Designing an antibody Fv against a Halomonas GFA family protein

The target is a GFA family protein from Halomonas sp., or possibly one domain of it.

Target sequence: MTESSTPQTAEGGCFCSAVRYRIIGPPLLSIICHCNTCRRTSSAPSVGWLTVNRGCFELLGDPLQQFTSSPGVERTFCAKCGSPITYVSTDDPDTVDITTLSLDHPELFPPSREMWLEHRVPWESSNKSLRQYPRDSSDGPYHGT

Starting Fv, with heavy (HC) and light (LC) variable domains: VH: QVQLVQSGAEVKKPGSSVKVSCKASGYTSTSRSRHWVRQAPGQGLEWMGWISTSKGLEQYNEKFKGRVTITADKSTSTAYMELSSLRSEDTAVYYCARRTENAYYWGQGTTVTVSS VL: DIQMTQSPSSLSASVGDRVTITCKASQNIRKYLAWYQQKPGKAPKSLISSATKLQSGVPSRFSGSGSGTDFTLTISSLQPEDFATYFCQQRFNSLRTFGQGTKVEIK

A model of the two together, with the target as the first chain:
């Protein structure tokens, strides 16, 4: 058990390595999201997201393609292989969310919360050891099955 | 046209606390994040902290950590900043602000005077 | 901590002059710098975000430049309404540090 210092940087990227990025310093939050939009944009039952300050995320390789998934929300992906990479909102301009599983070592960034459980597909288990929410963090605790 | 309306001026004694409110109104009624900035008389601007209720995040300037608490009530679109253990150097105008990628909204300021 | 140092602390200029204010960061903050204008007794007004992006409703005589550690706000032709104090702010990390301000006085 080493004292202390969080890793100064971590790197990640898309499947084909055309997109590479670096994050600097400790992330602010790590979550799993079950919302309909995350499920459909990633074709997955849920998506892991790591929140960092906008200045602490740096592209190193090819630029990302983007699309608007709802008013004020831009999602990005690798133009060559399709890997989803970031989420930003005009309502939260100081942060960016990064797909946790696009990191080279995602095991270093375990989630603490599980979000949008109201949208969870019935055959996907939830993790009751996490803080659980029916929708976003401003909603009350999740009580569903 | 978002407007941020802050609570009125306050006079406080050293050692007490103050809680300033900041209510958002207008077209964009769901204000999710709020920043707090203060300005002592004749001095520059000092960032105090922010809250994002949708992300469940609060961050504070380390200078104020332990004395400042920022909270929000989504149902009333109101954010609050509470500063405890007041000192005379806490005399300042306190501003709330909502920043989006393309828009800035500032409250009118709340003057807090700390004197014995 | 990221320190933000503005130069000069004050200046006097005439209407029509080109005015330049600098802001230096103690470390590389890439483009994550904003500029604000404040008139006496009023809340600050945002001028520039991301070092160079002019905010809506801000006159085109204002411009921002720089990246990394050295940043500049330029007023190309000073107008009477530009009498104010100007602040930079880093938005690179959680501290959101402001510079100490530059007061612009009209002769």

The site includes an acidic loop carrying D91, D92 and D94, the stretch from N53 to E58, hydrophobic L28 and L29, and D136 to S138. Binder residues are marked HC or LC, and unmarked residues are the target's. Numbering is sequential along each chain. All structures and outcomes are computed, with no experiment behind them.

1. The first variant combines HC L57->N, HC R98->D and HC E101->Y. The leucine rests on L28, while the arginine and glutamate form salt bridges with D91 and R54, respectively. Once these mutations are introduced, the predicted interaction weakens sharply. Both bridges and most of the leucine's packing disappear, and any of these losses may contribute. The start remains the parent sequence, which changes only when a variant improves on it.

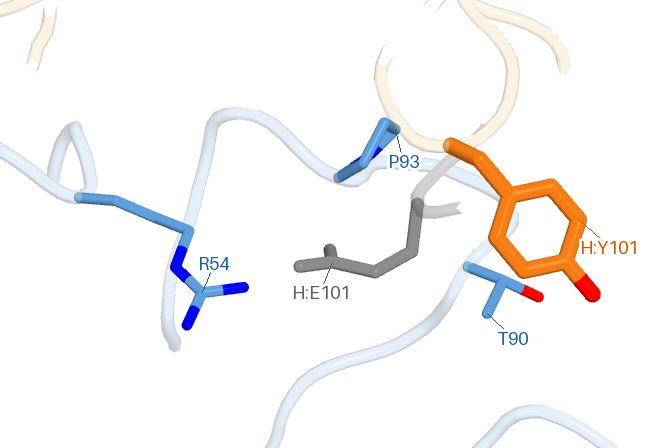
HC E101->Y beside R54, T90 and P93, with the old side chain gray, the new one orange and target residues blue. These views use one predicted model apiece and draw its polar contacts as dashes; the discussion ignores those that don't recur across predictions.

2. Next come HC S52->W, HC K55->Y and LC R96->I, at residues that hydrogen-bond to D92 and pair with D97 and D94, respectively. As modeled, they appear to impair binding severely. No reliable pose emerges, so the cause is uncertain, though bulky, largely nonpolar groups plausibly suit these aspartates poorly.

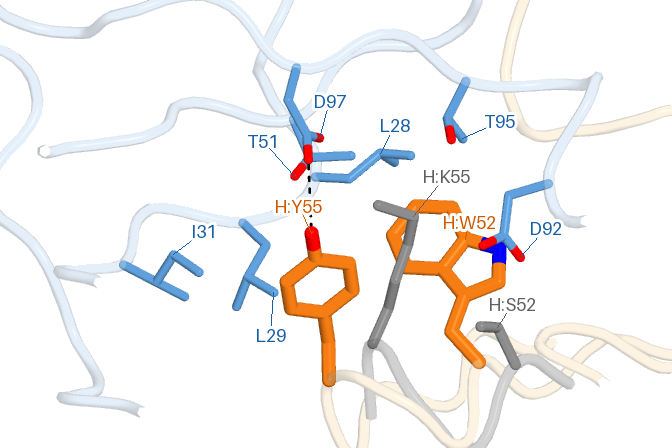
HC K55->Y and HC S52->W with T51, D92, T95 and D97.

3. LC R96->Y alone replaces a CDR-L3 arginine that forms a salt bridge with D94. This mutant is predicted to bind more avidly and becomes the parent sequence. The tyrosine lies against D94 and hydrogen-bonds to it, and HC W50 now meets D94 too. A snug polar ring apparently serves better than a charge here, even though HC R98 loses its bridge to D91.

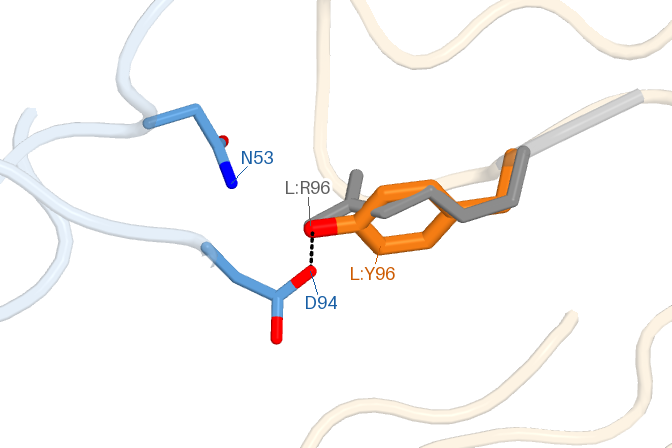
LC R96->Y with N53 and D94.

4. This variant carries HC T30->V, HC S33->L and HC R99->L. The threonine hydrogen-bonds to D91, the serine grazes the acidic loop, and the arginine pairs with D94. Together the mutations weaken computed binding. Both leucines contact the loop, but the hydrogen bond and the arginine's bridge vanish. Although LC R91 picks up D94, nonpolar packing seems a poor trade among these carboxylates.

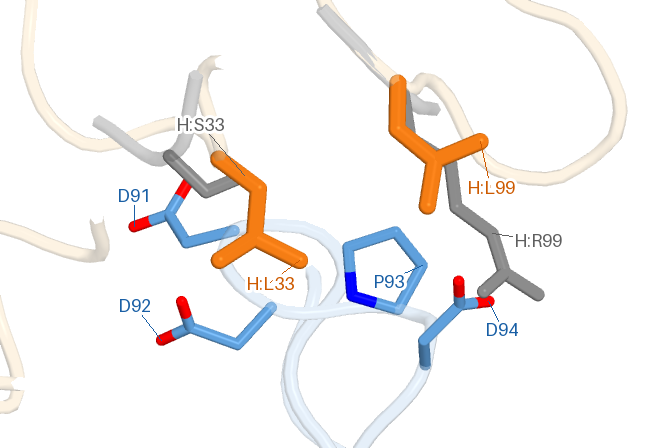
HC S33->L and HC R99->L along the loop from D91 to D94.

5. LC S94->F alters a residue whose backbone hydrogen-bonds to N53. The prediction is that it leaves the Fv binding about as tightly. The ring only brushes N53. HC K55 gains contact with T51 while LC Y96 loses its hydrogen bond to D94, changes that may cancel.

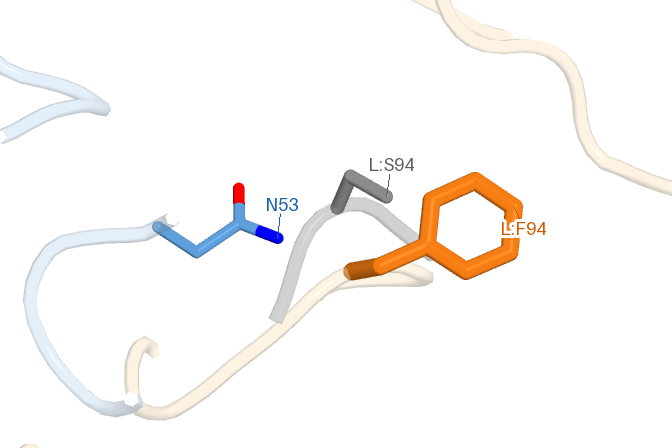
LC S94->F beside N53.

6. HC R32->N, LC Y32->F and LC N93->M change an arginine bonded to D136 and S138, a tyrosine lying on R54 and G55, and an asparagine skimming N53 and C56. Once they are introduced, the modeled interaction persists essentially unaltered. Phenylalanine keeps the ring contacts, and methionine settles against N53 and C56, perhaps offsetting the lost bonds of the arginine and LC Y96.

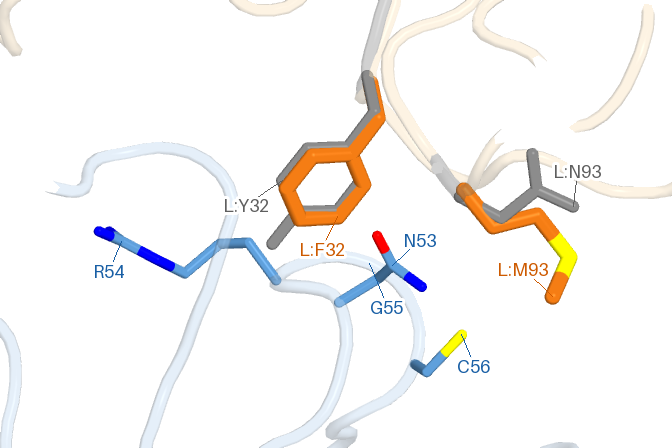
LC Y32->F and LC N93->M with N53, R54, G55 and C56.

7. The mutations here are HC S54->G, HC R99->V and LC R30->T. The serine bonds to D92 and S137, HC R99 to D94, and LC R30 to the backbone of G55 and F57. In the model, binding appears largely unaffected. Only glycine's backbone bond to S137 survives from that set, but valine still touches P93, and LC R91 pairs with D94, which may compensate.

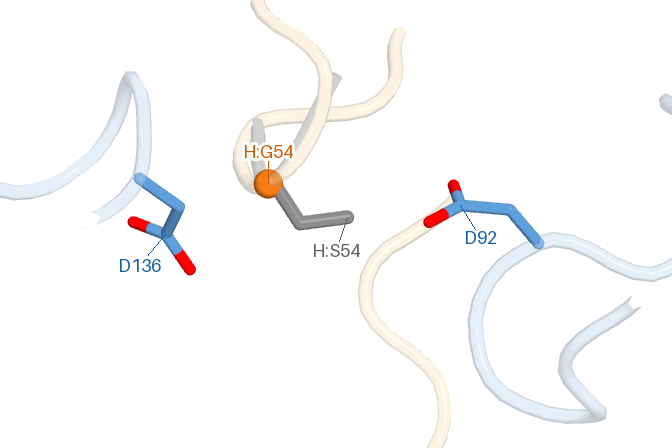
HC S54->G near D92 and D136.

8. HC S54->F, HC L57->Y and LC F92->L replace that same serine, a leucine covering L28 and L29, and a ring on G55. The mutant is expected to bind far less avidly than the parent sequence. The G55 and L28 contacts remain, but the serine's bonds, the L29 packing and the HC T53 backbone bond to S138 are lost. Since glycine is tolerated at HC position 54, excess bulk in CDR-H2 is a likelier cause than the missing hydroxyl.

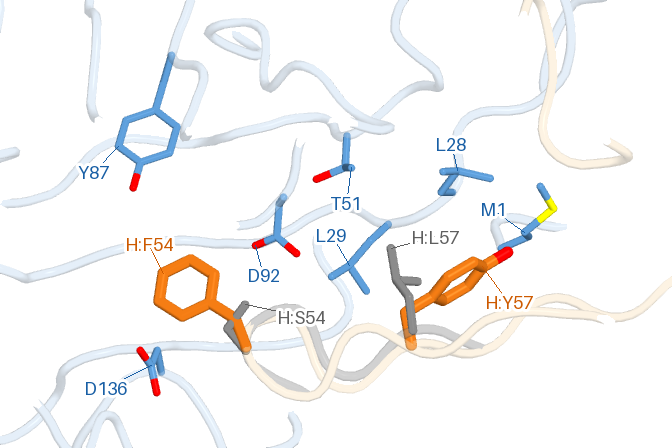
HC S54->F and HC L57->Y with L28, L29, Y87, D92 and D136.

9. HC G56->D, LC Y32->W and LC N93->L affect a backbone bond donor or acceptor for R113, the ring on R54 and G55, and a light contact with N53 and C56. They leave predicted binding roughly as is. Aspartate and tryptophan preserve the old contacts, while leucine grazes I24 and C56. LC R30 loses its hold, possibly balanced by HC Q59 bonding to N53 and HC K55 meeting T51.

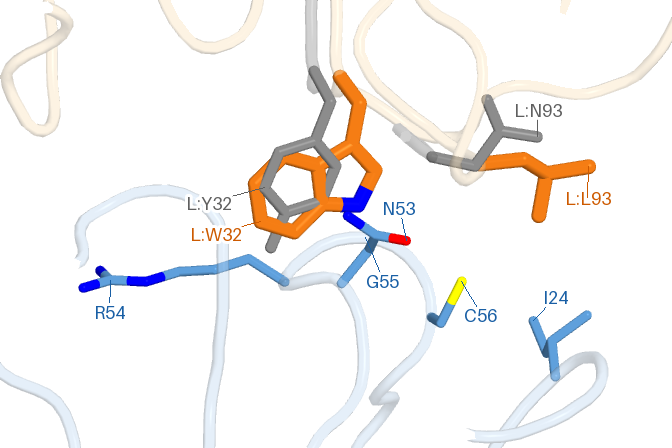
LC Y32->W and LC N93->L with I24 and N53 through C56.

10. LC Y32->S removes the ring that lies on R54 and G55. According to the model, the Fv probably binds just as tightly. Serine hardly reaches G55, suggesting that this packing contributes little.

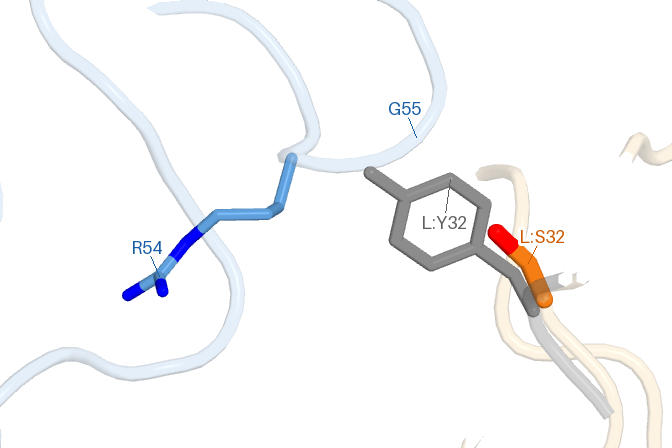
LC Y32->S beside R54 and G55.

11. This variant joins HC T53->P, LC Y32->F and LC F92->S. The threonine shares a backbone bond with S138, and both rings touch G55. Once these are introduced, the predicted interaction strengthens, and all three enter the parent sequence. LC F32 keeps its packing, while the other two positions loosen their contacts. Meanwhile HC S29 and HC S33 gain hydrogen bonds to D91, and HC S33 another to D94. Proline might help seat neighboring CDR-H1, but no variant isolates it.

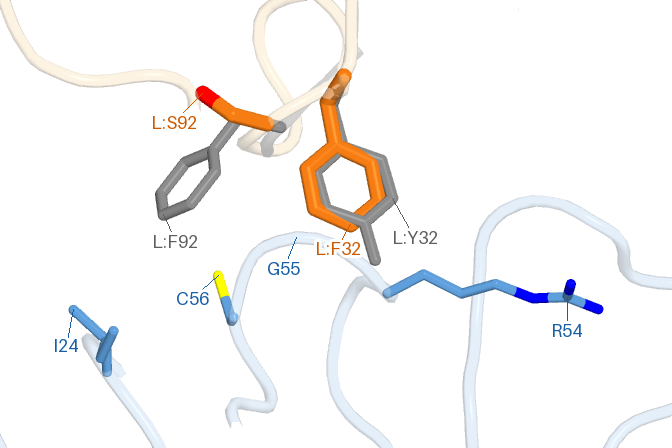
LC F92->S and LC Y32->F with I24, R54, G55 and C56.

12. HC S52->Q, HC S54->D and LC Y96->W replace two serines bonded to D92 and the tyrosine bonded to D94. Modeled together, they appear to impair binding. Glutamine retains the D92 bond, but the new aspartate sits against D136, tryptophan scarcely meets D94, and the recently gained CDR-H1 bonds give way. Charge repulsion and the lost tyrosine hydroxyl are both plausible causes.

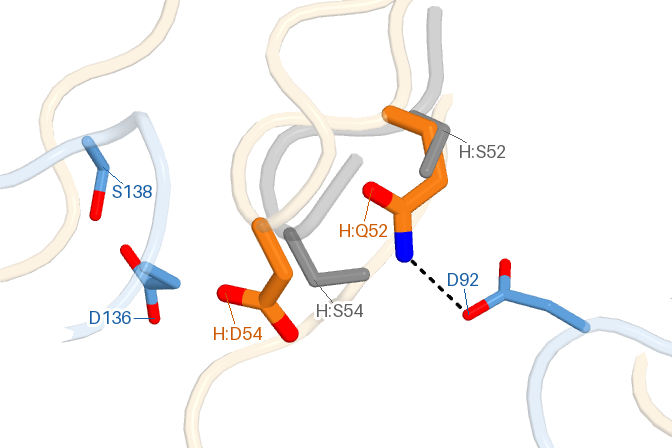
HC S54->D and HC S52->Q with D92, D136 and S138.

13. HC S29->R, HC S31->T and HC S33->T change three CDR-H1 serines: the first bonds to D91, the second grazes it, and the third bonds to D91 and D94. Computed binding stays about as tight. Arginine forms a salt bridge with D91 and both threonines hydrogen-bond to it, but HC position 33 and HC H35 give up contacts with D94, perhaps an even exchange.

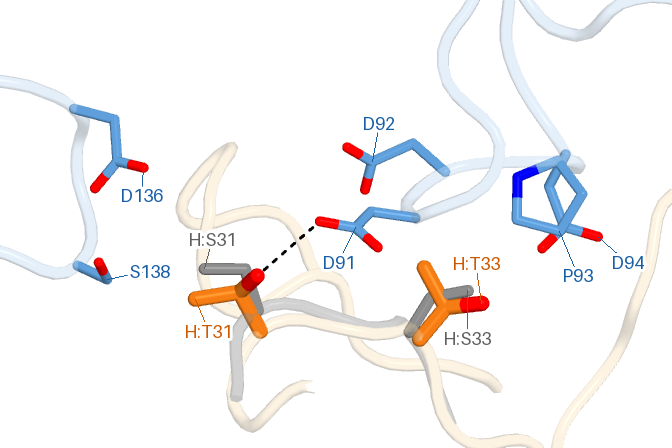
HC S33->T and HC S31->T with D91 through D94, D136 and S138.

14. HC T28->N, LC N93->M and LC S94->F alter a threonine with no stable contact and two residues that only skim N53. This mutant is predicted to bind more avidly than the parent sequence and is kept. The asparagine stays uninvolved, methionine rests on C56, and phenylalanine nestles among L28, N53 and D94, with a backbone bond to N53. Neither LC mutation brings a gain in its earlier variant, so the benefit may depend on their pairing or on the changed parent sequence.

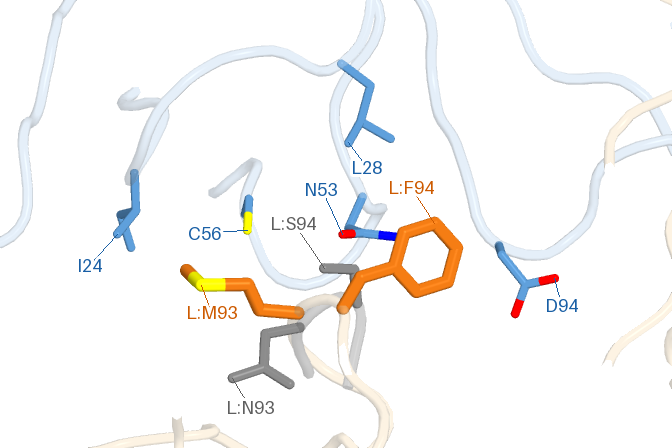
LC S94->F and LC N93->M with I24, L28, N53, C56 and D94.

The best design is variant 14, predicted to bind far better than the start, with a confidently modeled interface. It carries HC T28->N, HC T53->P, LC Y32->F, LC F92->S, LC N93->M, LC S94->F and LC R96->Y.

Final sequence: VH: QVQLVQSGAEVKKPGSSVKVSCKASGYNSTSRSRHWVRQAPGQGLEWMGWISPSKGLEQYNEKFKGRVTITADKSTSTAYMELSSLRSEDTAVYYCARRTENAYYWGQGTTVTVSS VL: DIQMTQSPSSLSASVGDRVTITCKASQNIRKFLAWYQQKPGKAPKSLISSATKLQSGVPSRFSGSGSGTDFTLTISSLQPEDFATYFCQQRSMFLYTFGQGTKVEIK

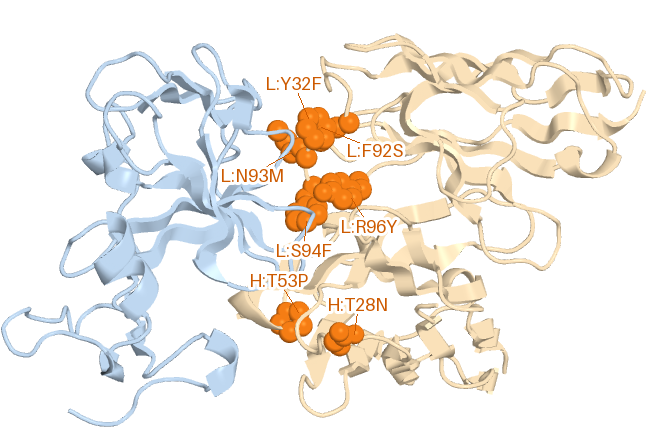
The final complex, with the target pale blue, the Fv pale orange and mutated side chains as orange spheres.

The predictions favor surrounding the acidic loop with hydrogen-bonding partners: small polar HC S29 and HC S33 at D91, HC S52 and HC S54 at D92, and HC H35 and LC Y96 at D94. Basic HC R32, LC R91 and HC K55 pair with D91, D94 and D97. Hydrophobic side chains suit the flank, with HC L57 on L28 and L29, LC M93 on C56 and LC F94 reaching L28, while LC position 32 is permissive. Judging from combined mutations, the predictions disfavor bulky residues at HC positions 52 and 54, an acid beside D136, replacing HC K55 or HC L57, and making the loop-facing side of CDR-H1 nonpolar.